User: A phenylalanine on a β-strand lies at the heart of this site on bacterial D-aminoacyl-tRNA deacylase. How does the starting nanobody engage it?

Target: MRAIIQRVKEVKVEVDGEAVGSIGKGILVFVGIGKNDTDKDIEYMVNKIPGLRIFPDGNTETAISVTEIGGDIMVVSQFTLFGDLRKGKRPSFSDAMPPAHAKEVFERLLGAFKQADIAVKTGVFQAMMDISLVNDGPYTVLLDSAKVF

Starting nanobody: QVQLVESGGGLVQAGGSLRLSCAASGLTGIIIIMAWFRRAPGKEREFVAAIWWLEGSTYYADSVKGRFTISRDHAKNTVSLQMNSLRPEDTAVYYCAAFILERKMRTDREKGFNYWGQGTRVTVSA

Here is the predicted structure of the unmutated complex.
């Protein structure tokens, strides 16, 4: 499972011109679900993402987490391509994981955040979404639950 | 307006080398991934190589691994593809692609890349 985390001042997600979610100051998380993702990959993301020290404390630019500032978390699923780049043939979202199975893993990820008492907002899974954001920085973090980086 | 412009294509003999370049201009966001794809006549577009822009991790199609090298230049916002030991099977139009994190973006249901170049032709003669 891969995530791209962007520090933001605000995010708005729209589908067909209608707002489906919004946050203020916090993080926007793009999640890519890979073919071999399990509950261990979900646990990694739920433990890692809220605790990332990417906000300033007044002395150090990257000292505290989104939860410590009382910030919001927006989670959007759209990056299954990250799981397929290593196959070496043809990158395809259909080859990473079947859409119904990927939706199931995504819903389990959201449920795991809820179980950890971490409120998250989301868009519509695999919809054509218009995302508007105001960067805070920029500050961007990349996570890979299957790779050391 | 973000634009990707490929260059460096041409005619080369089998066993020869070419270096492709792709410059990103009009950036309004952060480059996350840049990649090369190719399309041979009568075939579908296929993945060649990709690079994660910030940490520099690289990925290659099996058909090009050990022969092609993807690299990046942060100062010029340029991705390059060094193609060595070229074969007639490498004949294709080569496309640059990028995922760029912008203030306004639309998700693609089936593809993670939001920008594509127009392509540069590579012909490898026997």
């Amino acid at each position: 499972m891969r995530a791209i985390i962007q520090r933001v001042k605000e995010v708005k997600v729209e589908v067909d011109g209608e707002a489906v979610g919004s946050i203020g100051k916090g993080i926007l998380v793009f999640v890519g679900i890979g073919k071999n993702d399990t509950d261990k990959d979900i646990e990694y993301m739920v433990n890692k993402i809220p605790g990332l020290r990417i906000f300033p404390d007044g002395n150090t630019e990257t000292a505290i987490s989104v939860t410590e500032i009382g910030g919001d978390i927006m989670v959007v699923s759209q990056f299954t391509l990250f799981g397929d780049l290593r196959k070496g043939k043809r990158p395809s979202f259909s080859d990473a994981m079947p859409p119904a199975h990927a939706k199931e893993v995504f819903e389990r990820l959201l449920g795991a955040f809820k179980q950890a008492d971490i409120a998250v907002k989301t868009g519509v899974f695999q919809a054509m979404m218009d995302i508007s954001l105001v960067n805070d920085g920029p500050y961007t973090v990349l996570l890979d639950s299957a790779k050391v980086f | 307006q973000v634009q990707l412009v490929e260059s460096g294509g041409g005619l080369v003999q089998a066993g020869g080398s070419l270096r492709l370049s792709c410059a990103a201009s009009g950036l309004t966001g952060i480059i996350i991934i840049m990649a090369w794809f190719r399309r041979a006549p009568g075939k579908e577009r296929e993945f060649v190589a990709a690079i994660w822009w910030l940490e520099g991790s690289t990925y290659y199609a099996d058909s090009v691994k050990g022969r092609f090298t993807i690299s990046r230049d942060h100062a010029k916002n340029t991705v390059s593809l060094q193609m060595n030991s070229l074969r007639p099977e490498d004949t294709a139009v080569y496309y640059c692609a990028a995922f760029i994190l912008e203030r306004k973006m639309r998700t693609d249901r089936e593809k993670g890349f939001n920008y594509w170049g127009q392509g540069t032709r590579v012909t490898v003669s026997a």

Advisor: That is the target's Phe30, and Leu101 and Met105 of the binder's CDR3 rest against it. The same loop forms backbone hydrogen bonds with target Met129, Ile131 and Leu133. Numbering is sequential along each chain, with no antibody scheme. All structures and outcomes here are computed predictions, untested by experiment.

User: Is the nanobody a worse binder after Arg103Ser and Thr107Ile?

Advisor: No, it is predicted to bind better, and both mutations carry forward. Ser103 keeps the backbone bond to target Leu133. Ile107 gives up threonine's side-chain hydrogen bonds but keeps its backbone bond and packing with target Met129, adding Phe30 and Ile131 as the pose shifts. A nonpolar side chain plausibly suits this greasy patch, though neither mutation is tried alone.

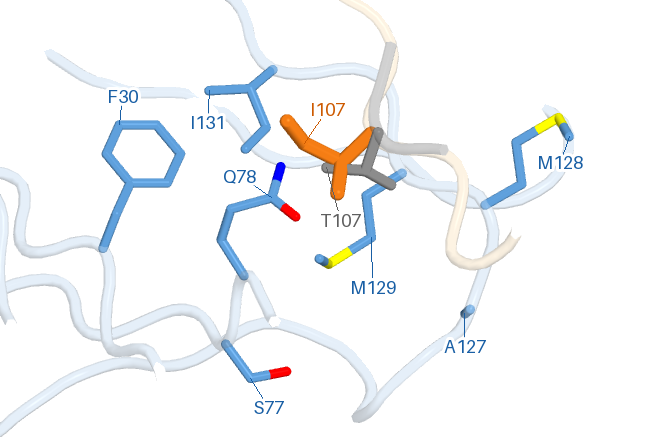
Thr107Ile, with the old side chain gray, the new one orange, and target residues including Phe30, Met129 and Ile131 blue. Throughout, dashed lines are the polar contacts of just the one model drawn; a bond that most other predictions lack is treated as absent in the text.

User: Does Ile30Glu lose or gain affinity relative to the best design so far?

Advisor: Neither, by prediction, so Ile30 stays. This CDR1 isoleucine leans on target Pro138, whereas glutamate only grazes Pro138 and Thr140. New contacts elsewhere in the shifted pose may compensate.

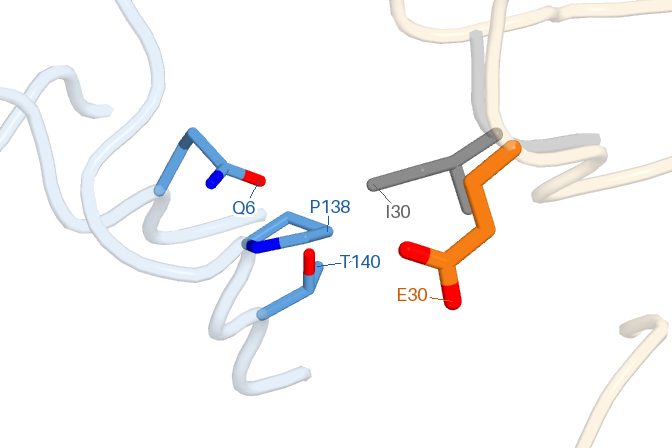
Ile30Glu beside target Gln6, Pro138 and Thr140.

User: Does Glu110Phe outperform the best design so far?

Advisor: No, computed binding is on par, and Glu110 remains. The glutamate hardly reaches target Phe79, and the new ring finds no lasting partner, so its hydrophobic surface apparently goes unused.

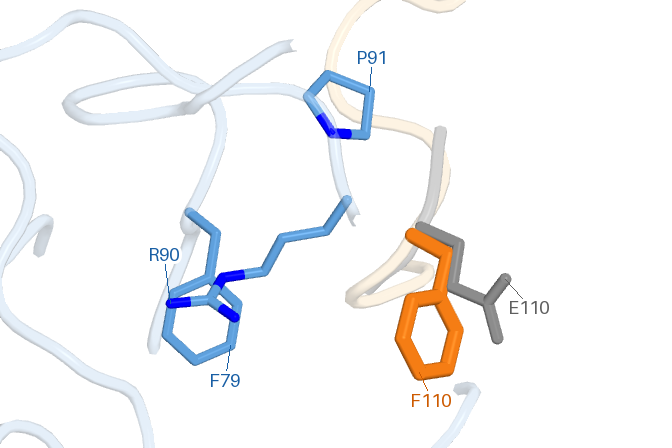
Glu110Phe with target Phe79, Arg90 and Pro91.

User: Is binding worse after Ile107Val?

Advisor: No, it is modelled as about the same, and Ile107 is retained. Valine keeps the backbone bond to target Met129 and touches Ile131, but loses packing against Phe30 and Met129. Those extra contacts seem dispensable here.

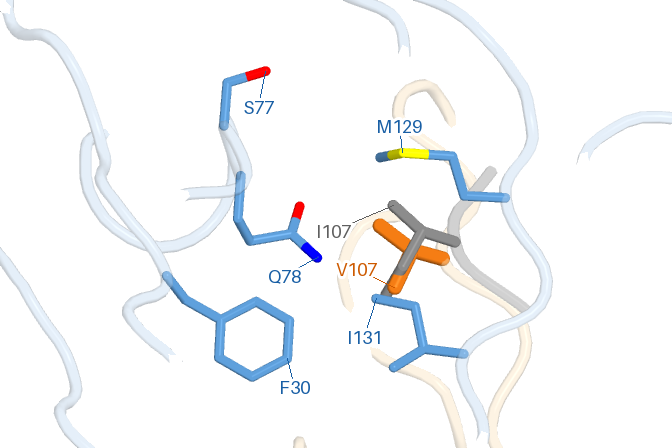
Ile107Val among target Phe30, Met129 and Ile131.

User: Does Tyr59Trp lose or gain affinity?

Advisor: Neither is expected, so it is set aside. In CDR2, tyrosine's hydrogen bond to target Arg2 gives way to tryptophan lying against that residue, apparently an even trade.

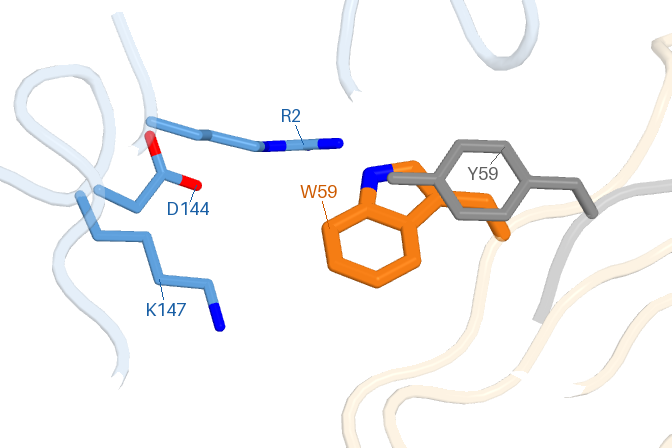
Tyr59Trp near target Arg2, Asp144 and Lys147.

User: Is it fair to say Arg109Pro outperforms the best design so far?

Advisor: Yes, it does in the predictions, and it carries forward. Arginine contacts target Gln126, while proline lies against Gln126, Ala127 and Met128. Its compact ring may fit this target loop more closely, and its restricted backbone may steady CDR3.

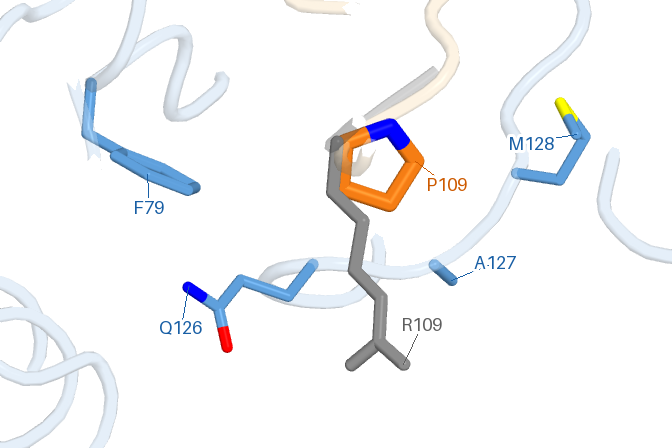
Arg109Pro beside target Gln126, Ala127 and Met128.

User: Is the design a worse binder after Phe99Ser?

Advisor: Yes, it is predicted to bind far worse, so Phe99 stays. The binder's ring nestles against target Phe30, Gln78 and Leu81. With serine, no reliable binding arrangement emerges, so there are no new contacts to describe. A small polar group probably cannot replace that much packing surface.

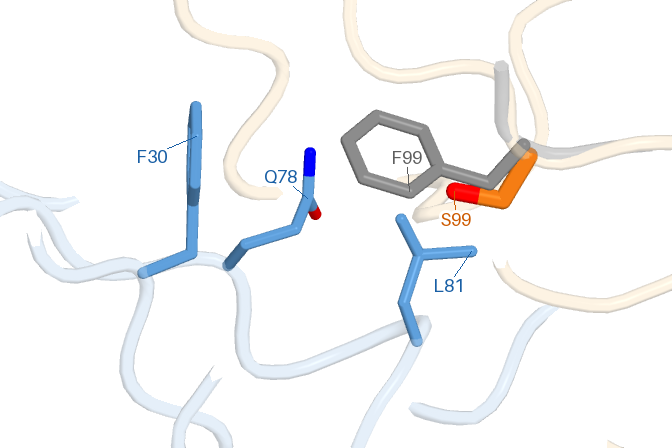
Phe99Ser laid onto the earlier design's pose, with target Phe30, Gln78 and Leu81.

User: Do Leu101Ser and Pro109Leu together lose or gain affinity?

Advisor: They lose a great deal of predicted affinity, and both are dropped. Beforehand, Leu101 touches target Gln6 and Phe30, and Pro109 meets target Gln126 through Met128. Afterwards the nanobody cannot be placed with confidence. Lost hydrophobic packing, a looser loop or both could be responsible.

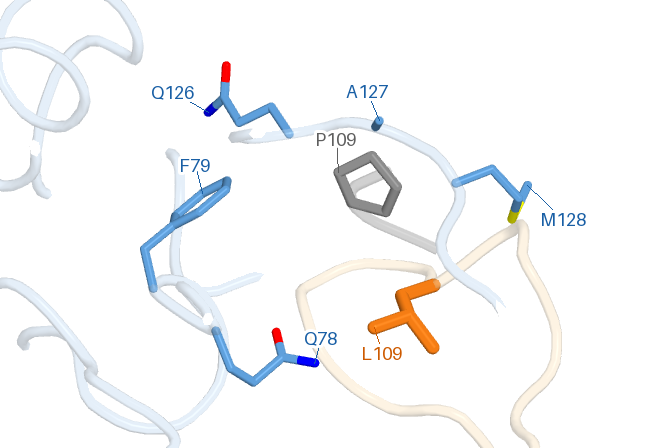
Pro109Leu laid onto the earlier design's pose, near target Gln126, Ala127 and Met128.

User: Does Tyr59His with Leu101Ile outperform the best design so far?

Advisor: Yes, modelled binding improves, and both carry forward. His59 loses tyrosine's contacts with target Arg2 and makes no steady replacement. Ile101 touches target Gln6 and Phe30 just as leucine does, while binder Ile107 regains a contact with Phe30 that comes and goes between designs. Different branching might improve the fit, but the contacts do not clearly explain the gain or assign it to either mutation.

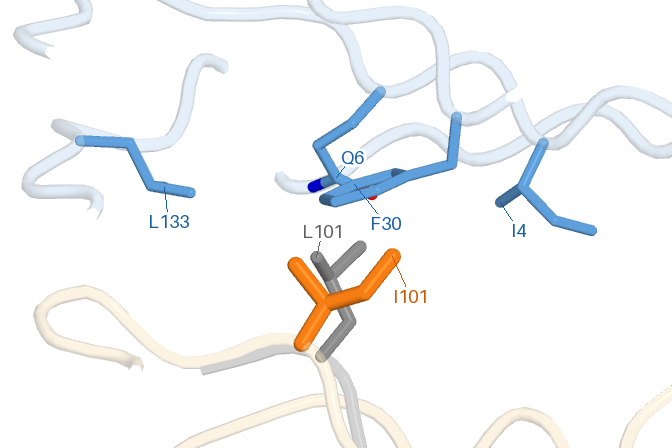
Leu101Ile among target Ile4, Gln6, Phe30 and Leu133.

User: Is binding worse after Phe99His?

Advisor: Yes, it is computed to be worse, and phenylalanine remains. Histidine keeps target Leu81 but loses Phe30 and Gln78, and binder Ile33 and Ile107 each lose a contact too. The setback is smaller than with serine, suggesting that a ring helps but a larger, nonpolar one suits this spot better.

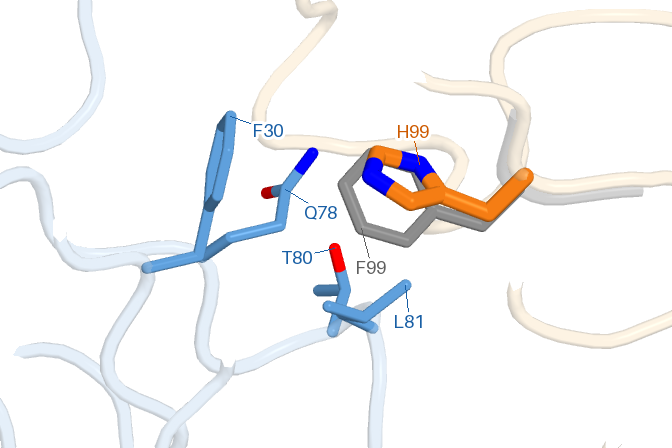
Phe99His with target Phe30, Gln78, Thr80 and Leu81.

User: Does the design with Ile101Val and Asp108Met lose or gain affinity?

Advisor: It loses predicted affinity, so neither is kept. The shorter valine holds target Phe30 but no longer reaches Gln6, while methionine touches target Met128 as aspartate does. The pose shifts, separating binder Trp52 from target Leu81 and binder Phe113 from target Thr80. Reduced reach at 101 is a plausible cause, though Asp108Met may contribute.

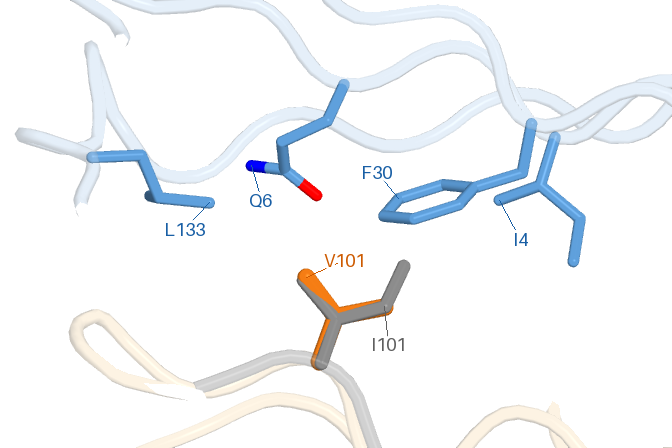
Ile101Val near target Ile4, Gln6, Phe30 and Leu133.

User: Does Phe99Ser combined with Asp108Leu outperform the best design so far?

Advisor: No, it is expected to underperform by a wide margin and is discarded. Phe99 otherwise sits against target Phe30, Gln78 and Leu81, and Asp108 against Met128, but this design yields no trustworthy pose. Phe99Ser alone behaves the same way, so it probably suffices to explain the loss, and leucine offers no rescue.

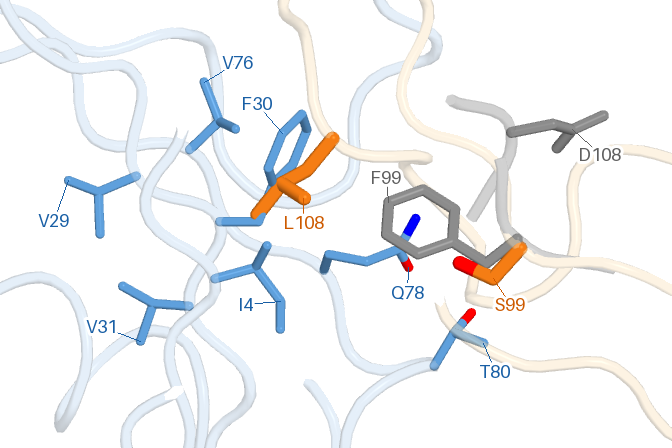
Asp108Leu and Phe99Ser laid onto the earlier design's pose, with target residues including Phe30, Gln78 and Thr80.

User: Is the nanobody a worse binder after Lys104Arg?

Advisor: No, predicted binding is about the same, and Lys104 stays. Both side chains are positively charged and merely brush target Ile131 and Ser132, so little changes at the interface.

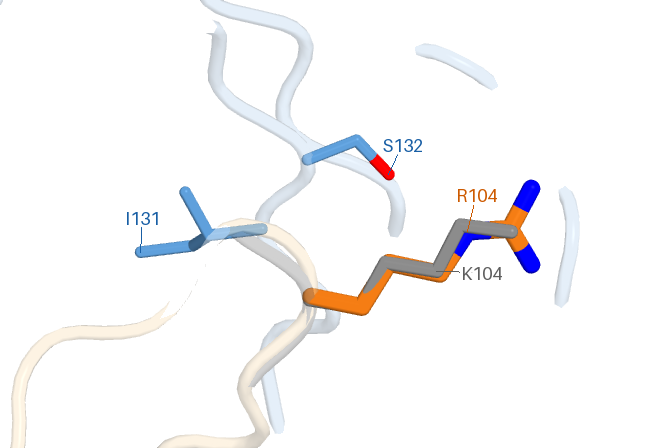
Lys104Arg beside target Ile131 and Ser132.

User: Do Trp52Ile and Ser103Pro lose or gain affinity?

Advisor: They lose computed affinity and are left behind. In CDR2, Trp52 spans target Arg2, Leu81, Leu142 and Phe149, whereas isoleucine only skims Leu142. Pro103 preserves the backbone bond to target Leu133, but the pose moves and binder Glu55, Phe99 and Phe113 each lose a contact, although Phe99 picks up target Ile4. The missing broad ring is the likelier cause, but proline cannot be excluded.

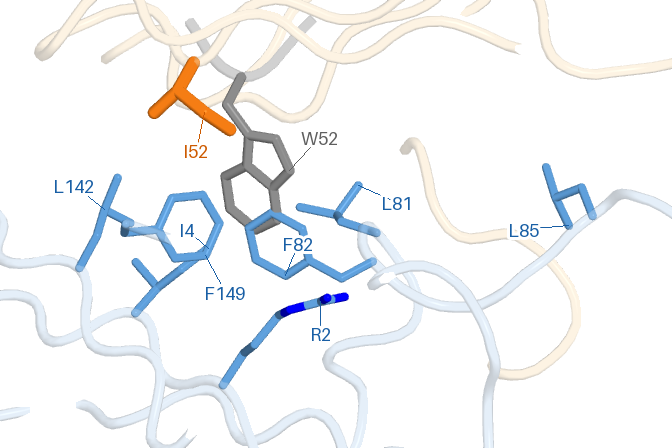
Trp52Ile among target Arg2, Leu81, Phe82, Leu142 and Phe149.

User: Does Trp52Ile paired with Ile30Glu outperform the best design so far?

Advisor: No, it is predicted to underperform, and neither is adopted. Glu30 keeps the contact with target Pro138 and adds a hydrogen bond to Thr140, but Ile52 scarcely reaches target Leu142 and Phe149. Binder Ile33 and Phe99 also come away from target Leu81. Since Ile30Glu alone is neutral in an earlier design, losing tryptophan is the probable cause.

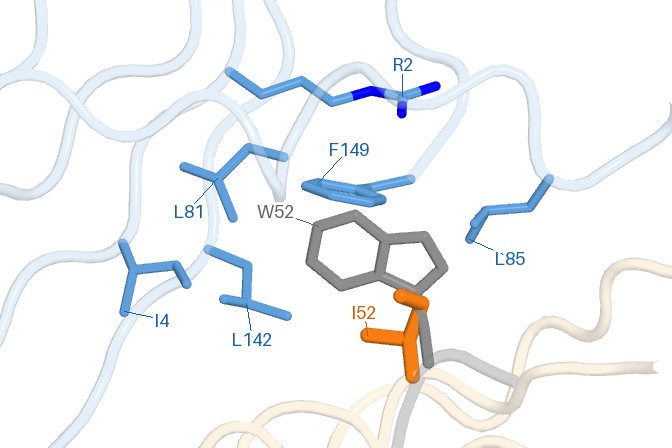
Trp52Ile with target Arg2, Leu81, Leu142 and Phe149.

User: Which design is best overall?

Advisor: The one carrying Tyr59His, Leu101Ile, Arg103Ser, Thr107Ile and Arg109Pro. It is predicted to bind far better than the start, with moderate confidence in its modelled interface.

Its sequence: QVQLVESGGGLVQAGGSLRLSCAASGLTGIIIIMAWFRRAPGKEREFVAAIWWLEGSTHYADSVKGRFTISRDHAKNTVSLQMNSLRPEDTAVYYCAAFIIESKMRIDPEKGFNYWGQGTRVTVSA

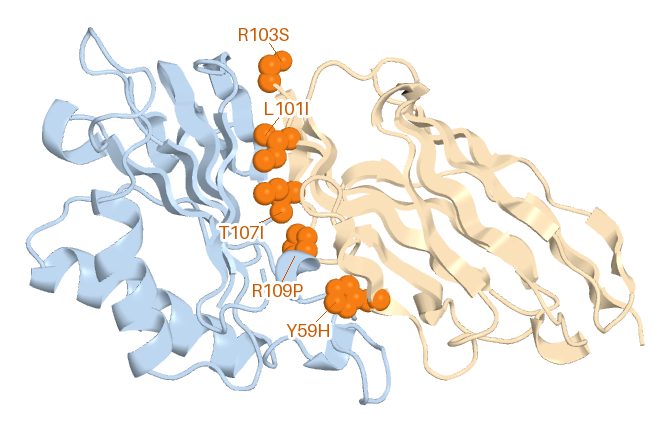
The whole final complex, with the target pale blue, the binder pale orange and side chains that differ from the start as orange spheres.

User: What does this target want from a binder?

Advisor: The predictions favor hydrophobic coverage of target Phe30 and Leu81. On the binder, that means phenylalanine at 99, an aliphatic side chain of isoleucine's size at 101, Met105 alongside, and isoleucine or valine at 107. A broad aromatic at 52 extends that coverage to target Leu142 and Phe149.

They also favor keeping the backbone bonds from binder positions 103, 105 and 107 to the target strand, with proline at 109 against the adjoining loop. Binder Arg106 retains its salt bridge to target Asp130, though no mutation probes it.

The single mutations at binder positions 30, 59, 104 and 110 make little predicted difference. Avoid small or polar residues at 99 and, on the less direct evidence of paired mutations, smaller side chains at 52 and 101.